# Designing a minibinder against a putative transcriptional regulator from the Chryseobacterium group

Target: MERLMTDEEIVNAWDDICKVLNKEQDQLKHDILNHVGNKWSLFVIHALGIDGKMRFTNLENHIKGISQRMLTKCLRELERDGLILRTVHPEVPPKVEYAN

Starting binder: SIFAEYFLLVALLIGLKVAKDNPEALDKEEKAARRIYRSTKDPKVKALAKQVLEYIDELKKQN

In silico complex, binder last:
């Protein structure tokens, strides 16, 4: 996402999309939003899905307005929940990449 | 994981609100959704990916 969506824009987009998805998917939709808890995690998942695996600085630059503290938090939560993979390549210094 | 595939598809759907007037952004969304559609092992994920692709086709007609 090239610009920061407001919370209202995200809610409106979600509401509109839910009208086209069937009702059996409603619990999954709630689980996704409740499980991740913030818009920044949506932006991280989107960036990795669109552009493939990325390093921390690539994600930071891609997601306009995210702080390093917030990006660190999002990546830890997404990895903990099995939504992304963190790979450490044995280089000096180590190369760390994130992917869906 | 099947949950990660669902989460990405939902993120793509939300991203379409920003991408709908940008052909380059729509192409990127389409490529990501089609990748899931072709690779997923879950029939429900495949059905959702197909719905996402159909919605993208509709948005392209408006441009």

All structures and outcomes here are computed predictions about the binding interface, not measurements.

## Trial 1

Problem: The starting binder is the first parent, the best design so far. How does it respond to I14->V + E29->N + R35->H, spanning its first two helices?

Solution: Predicted binding is greatly reduced. The shorter V14 loses target I17, N29 keeps the hydrogen bond to target H46 but not the packing, and H35 loses arginine's hydrogen bond to the target G49 backbone. Any of these could contribute.

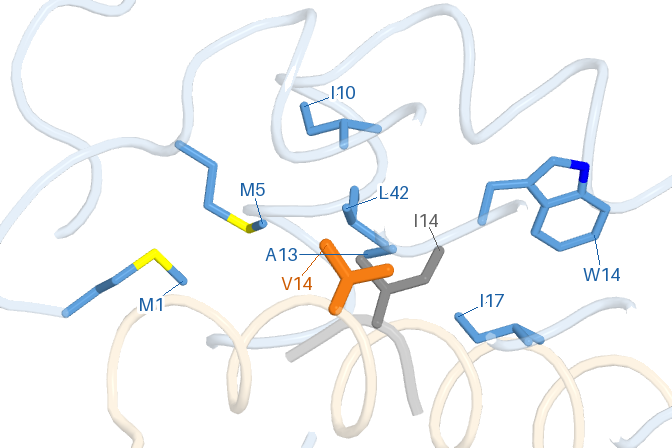
I14->V near target M5, A13, I17 and L42, with the old side chain gray, the new one orange and target residues blue. The close-ups each come from a single predicted structure, whose polar contacts are dashed; the discussion ignores those that don't recur across predictions.

## Trial 2

Problem: What does A11->G do in the binder's first helix?

Solution: The design ranks far lower. Alanine rests against target H46, which glycine hardly reaches, and binder F3 loses target L28 and L83. Removing the methyl group probably leaves a gap and loosens the helix.

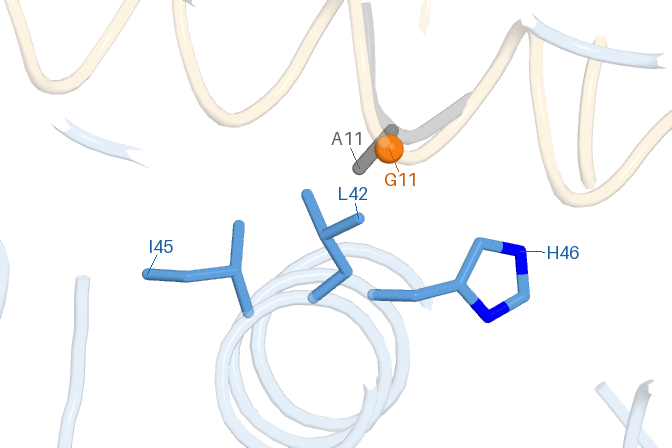
A11->G beside target L42, I45 and H46.

## Trial 3

Problem: How does L8->N, in the same helix, fare?

Solution: The variant is predicted to bind more weakly. Leucine covers target I45 and G49, whereas asparagine touches target N100 instead. A polar amide seems a poor substitute on this nonpolar patch.

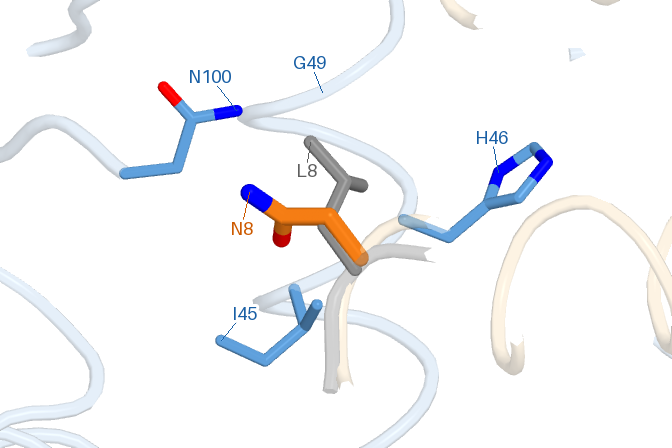
L8->N with target I45, G49 and N100.

## Trial 4

Problem: V10->E puts a charge on the first helix. What follows?

Solution: Predicted binding is essentially unchanged, and the parent stays. Glutamate keeps valine's contact with target I32 and adds target W14, perhaps because its carbon stem can stand in for valine.

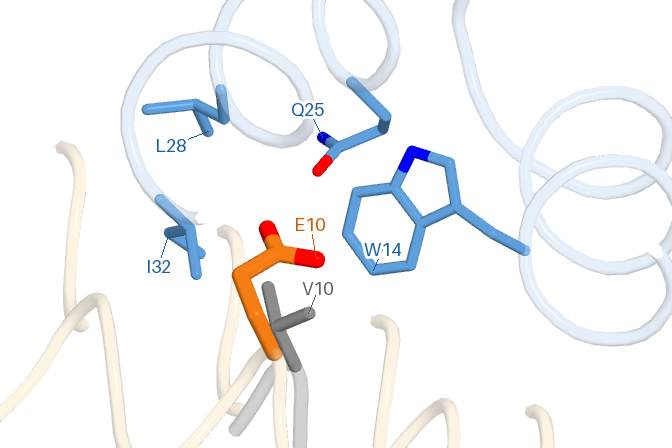
V10->E near target W14 and I32.

## Trial 5

Problem: What is the effect of L13->M in the first helix?

Solution: The replacement is predicted to be harmless, but is not kept. Methionine, also hydrophobic, preserves leucine's contact with target I17 and reaches target V20 without clear benefit.

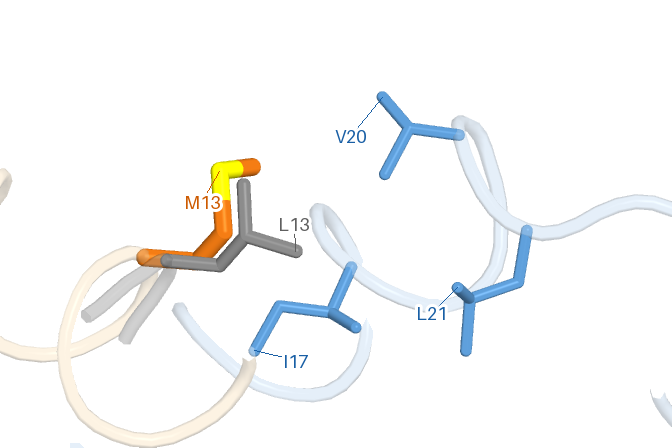
L13->M beside target I17, V20 and L21.

## Trial 6

Problem: Near the binder's N-terminus, what does A4->S do?

Solution: The design ranks about the same, so A4 stays. Both small side chains touch target L83, suggesting room for a hydroxyl.

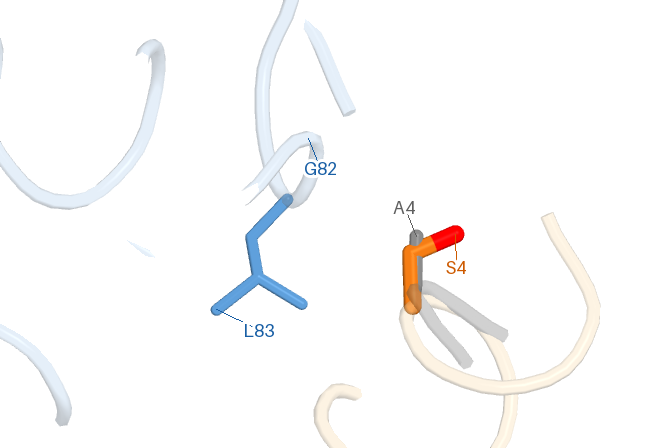
A4->S beside target G82 and L83.

## Trial 7

Problem: How does A11->V + E29->W + A32->Q, across the first two helices, compare?

Solution: It ranks far lower, with no reliable binding pose. In the parent, A11 and E29 both contact target H46, while A32 grazes target G49 and I50. Crowding and loss of glutamate's hydrogen bond are plausible causes, but unconfirmed.

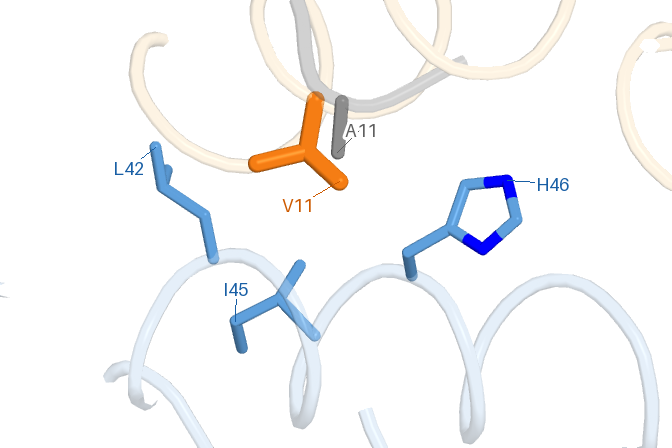
A11->V near target L42, I45 and H46.

## Trial 8

Problem: What happens with F7->Y + L13->W + K17->H, all in the first helix?

Solution: Predicted binding is improved, and this becomes the parent. Y7 trades target I32 for H35 while retaining L42, I45 and L83. W13 extends from target I17 to D16 and V20, and H17 replaces lysine's salt bridge to target D16 with a hydrogen bond. Tryptophan's broad ring may help, though no replacement can be credited alone.

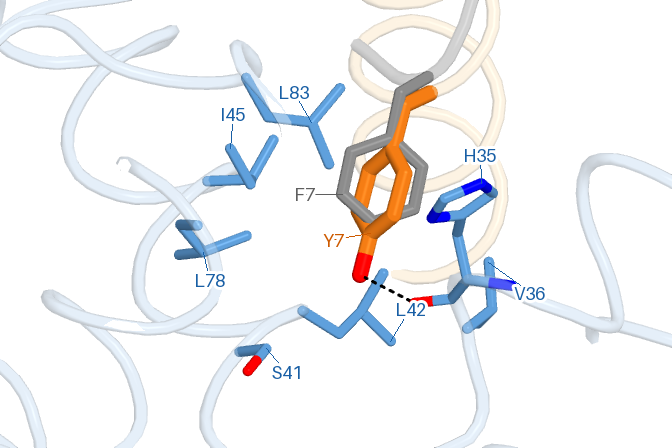
F7->Y among target H35, L42, I45 and L83.

## Trial 9

Problem: How does the first helix take L8->N + L12->I + I14->S?

Solution: The modelled interface deteriorates. N8 hydrogen-bonds to target N100 but leaves I45 and G49, and I12 loses target I50. S14 retains only target M5, giving up I10, A13 and L42. Binder H17 also loses its hydrogen bond. One new polar contact apparently cannot repay these losses.

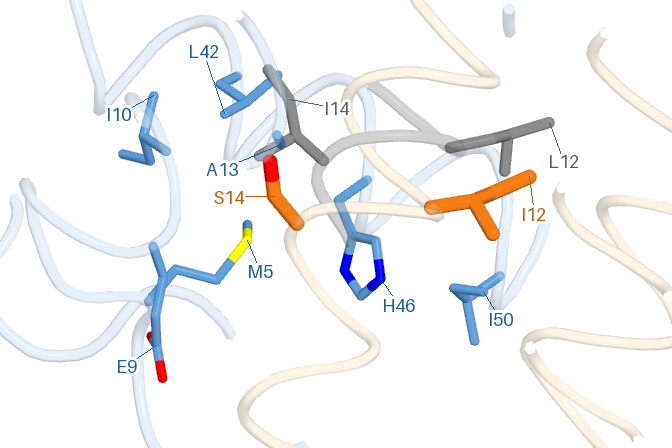
I14->S + L12->I near target M5, I10, L42 and I50.

## Trial 10

Problem: What does V10->G do to the parent?

Solution: Predicted binding is reduced. Valine nestles among target W14, I17 and I32, while glycine only brushes I17. Since glutamate was tolerated earlier, this position probably needs some side-chain bulk, or a residue better suited to a helix than glycine.

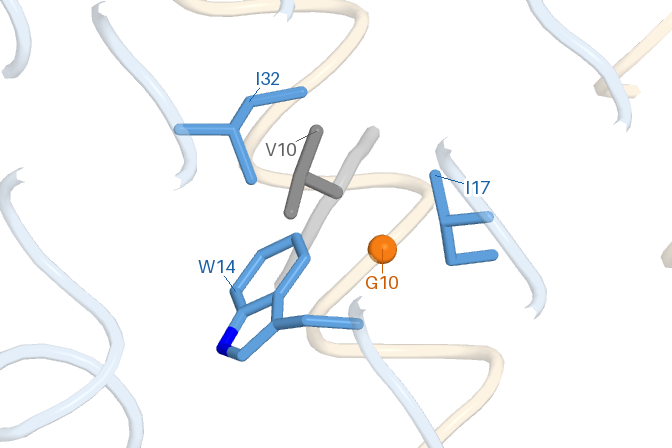
V10->G with target W14, I17 and I32.

## Trial 11

Problem: Where does W13->R + I14->V + A32->K, across the first two helices, rank?

Solution: It ranks far lower. R13 forms a salt bridge with target D16 but loses V20, and binder H17 loses its hydrogen bond to that aspartate. V14 gives up target I10 and L42, while K32 settles against target G49. Lost hydrophobic packing may outweigh the new charge pair.

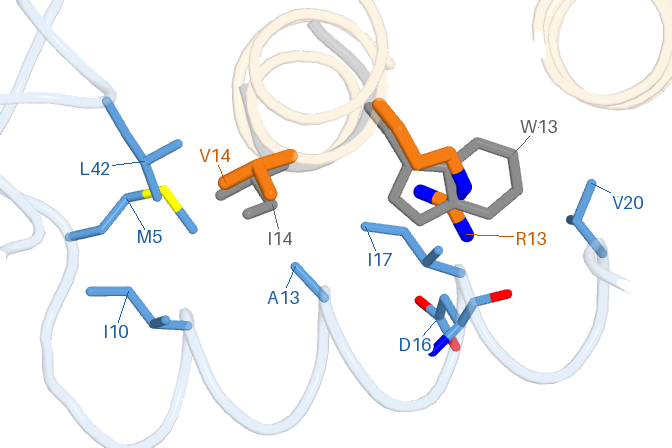
I14->V + W13->R near target I10, D16, V20 and L42.

## Trial 12

Problem: What is the effect of Y7->M in the first helix?

Solution: The variant is predicted to bind more tightly and becomes the parent. Methionine keeps target H35, I45 and L83, exchanging L42 for I32. Binder A4 regains target L83, and binder I14 reaches target V36. A flexible nonpolar chain may fit this pocket better than tyrosine's rigid, hydroxyl-tipped ring.

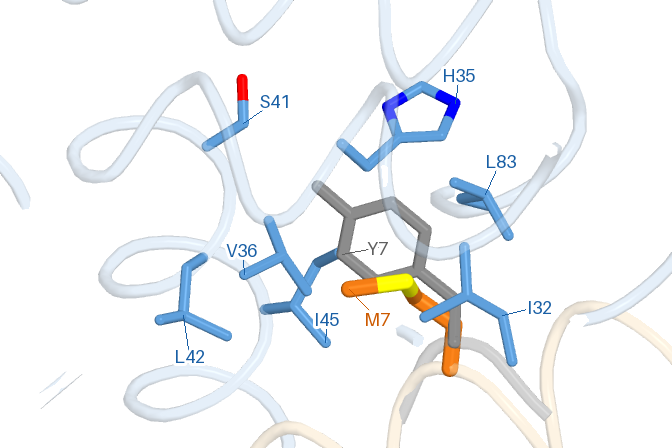
Y7->M among target I32, H35, I45 and L83.

## Trial 13

Problem: How does V10->G + W13->F + Q51->E, in the first and third helices, fare?

Solution: Predicted binding is sharply reduced. G10 again vacates target W14 and I32. F13 touches target I17 and V20 but cannot make tryptophan's hydrogen bond to the target A13 backbone, and E51 largely slips off target V20. Glycine was already predicted to be harmful alone, and the others may add to the cost.

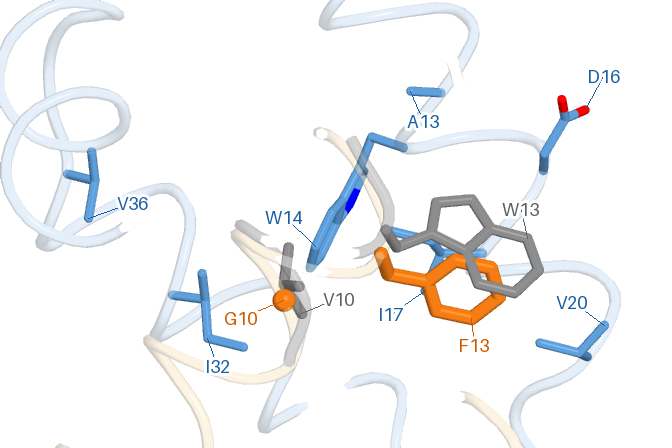
W13->F + V10->G near target A13, W14, I17 and I32.

## Trial 14

Problem: In those same helices, what follows from Y6->W + A11->L + Q51->M?

Solution: The design ranks far lower, and its placement on the target is uncertain. The parent's Y6 hydrogen-bonds to target Q25, and its Q51 touches target V20. Leucine may be too large for alanine's place against target H46, but the cause is not isolated.

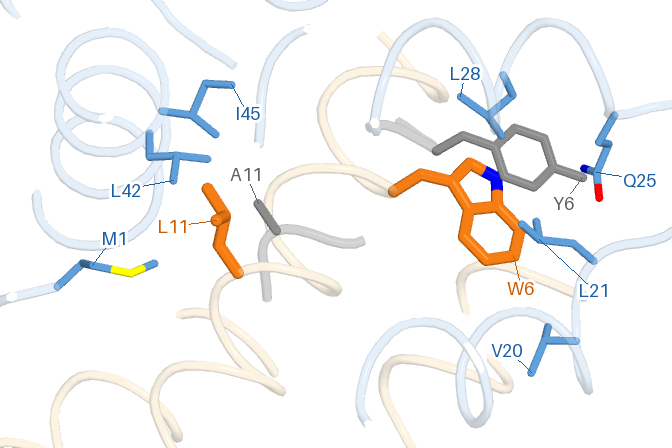
Y6->W + A11->L near target L21, Q25, L28 and I45.

## Trial 15

Problem: What does M7->R + A11->L + I14->V do along the first helix?

Solution: The combination is predicted to be very harmful, and no dependable pose emerges. Arginine would bring charge into methionine's largely nonpolar pocket, leucine could crowd target H46, and valine shortens a side chain touching target M5, I10, A13, V36 and L42. Their separate effects are unknown.

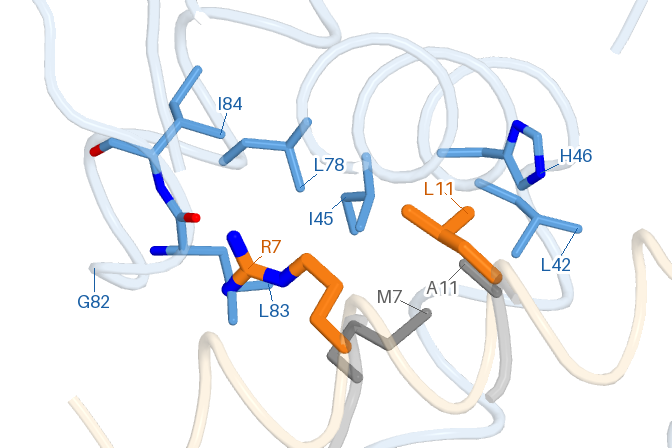
M7->R + A11->L overlaid on the parent's pose, near target I45, H46 and L83.

## Trial 16

Problem: Y6->F removes a hydroxyl from the first helix. What results?

Solution: The variant is predicted to bind more weakly. Phenylalanine still lies against target L28 but loses both target L21 and the hydrogen bond to Q25. The hydroxyl probably helps anchor the ring.

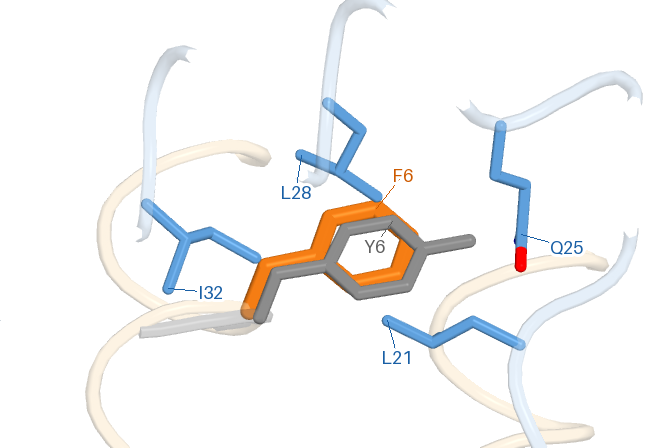
Y6->F beside target L21, Q25 and L28.

## Trial 17

Problem: How does L9->Y + N22->E + E29->L, spanning the first two helices and their connecting loop, compare?

Solution: It ranks far lower, without a trustworthy pose. The parent's L9 and N22 only skim target I17 and E2, respectively. Leucine cannot make E29's hydrogen bond to target H46, which may matter, but the contacts do not settle the cause.

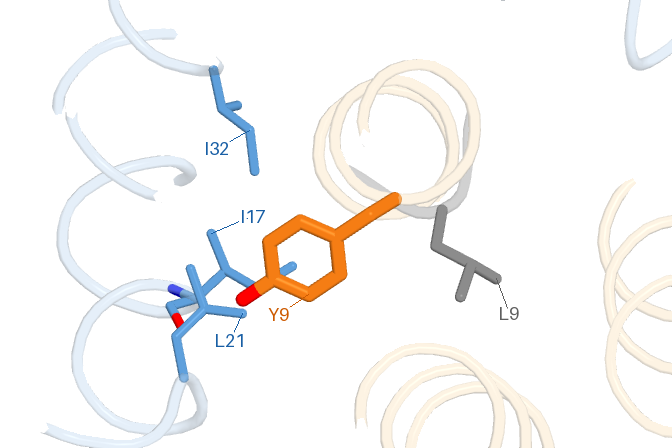
L9->Y overlaid on the parent's pose, near target I17, L21 and I32.

## What the predictions favor

The best design comes from trial 12 and carries F7->M + L13->W + K17->H relative to the start. It ranks far higher than the starting binder, with a confidently modelled interface.

Final binder: SIFAEYMLLVALWIGLHVAKDNPEALDKEEKAARRIYRSTKDPKVKALAKQVLEYIDELKKQN

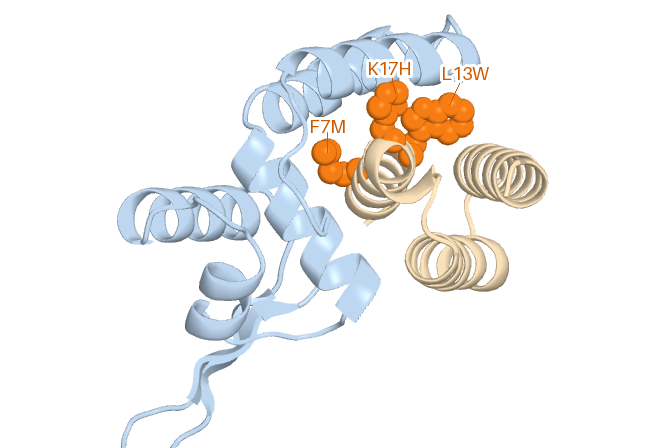
The final complex, with the target pale blue, the binder pale orange and side chains that differ from the start as orange spheres.

The predictions favor a largely hydrophobic face on the binder's first helix. Its best-supported features are flexible methionine at 7 against target I32, H35, I45 and L83, leucine at 8 over target I45 and G49, and alanine at 11 against target H46. Position 10 needs a side chain that reaches target I32, and position 6 prefers tyrosine, hydrogen-bonded to target Q25. Position 4 accepts alanine or serine.

Evidence from combined replacements is less certain. It favors W13 and I14 on the target's N-terminal helix, L12 on target I50, and hydrogen bonds from binder E29 and R35 to target H46 and the G49 backbone. H17 accompanies an improvement, but its bond to target D16 is absent from the final model.

The models argue against glycine at 10 or 11 and asparagine at 8. More tentatively, they disfavor larger residues at 11, smaller ones at 14, charge at 7, and trading hydrophobic packing for a single polar contact.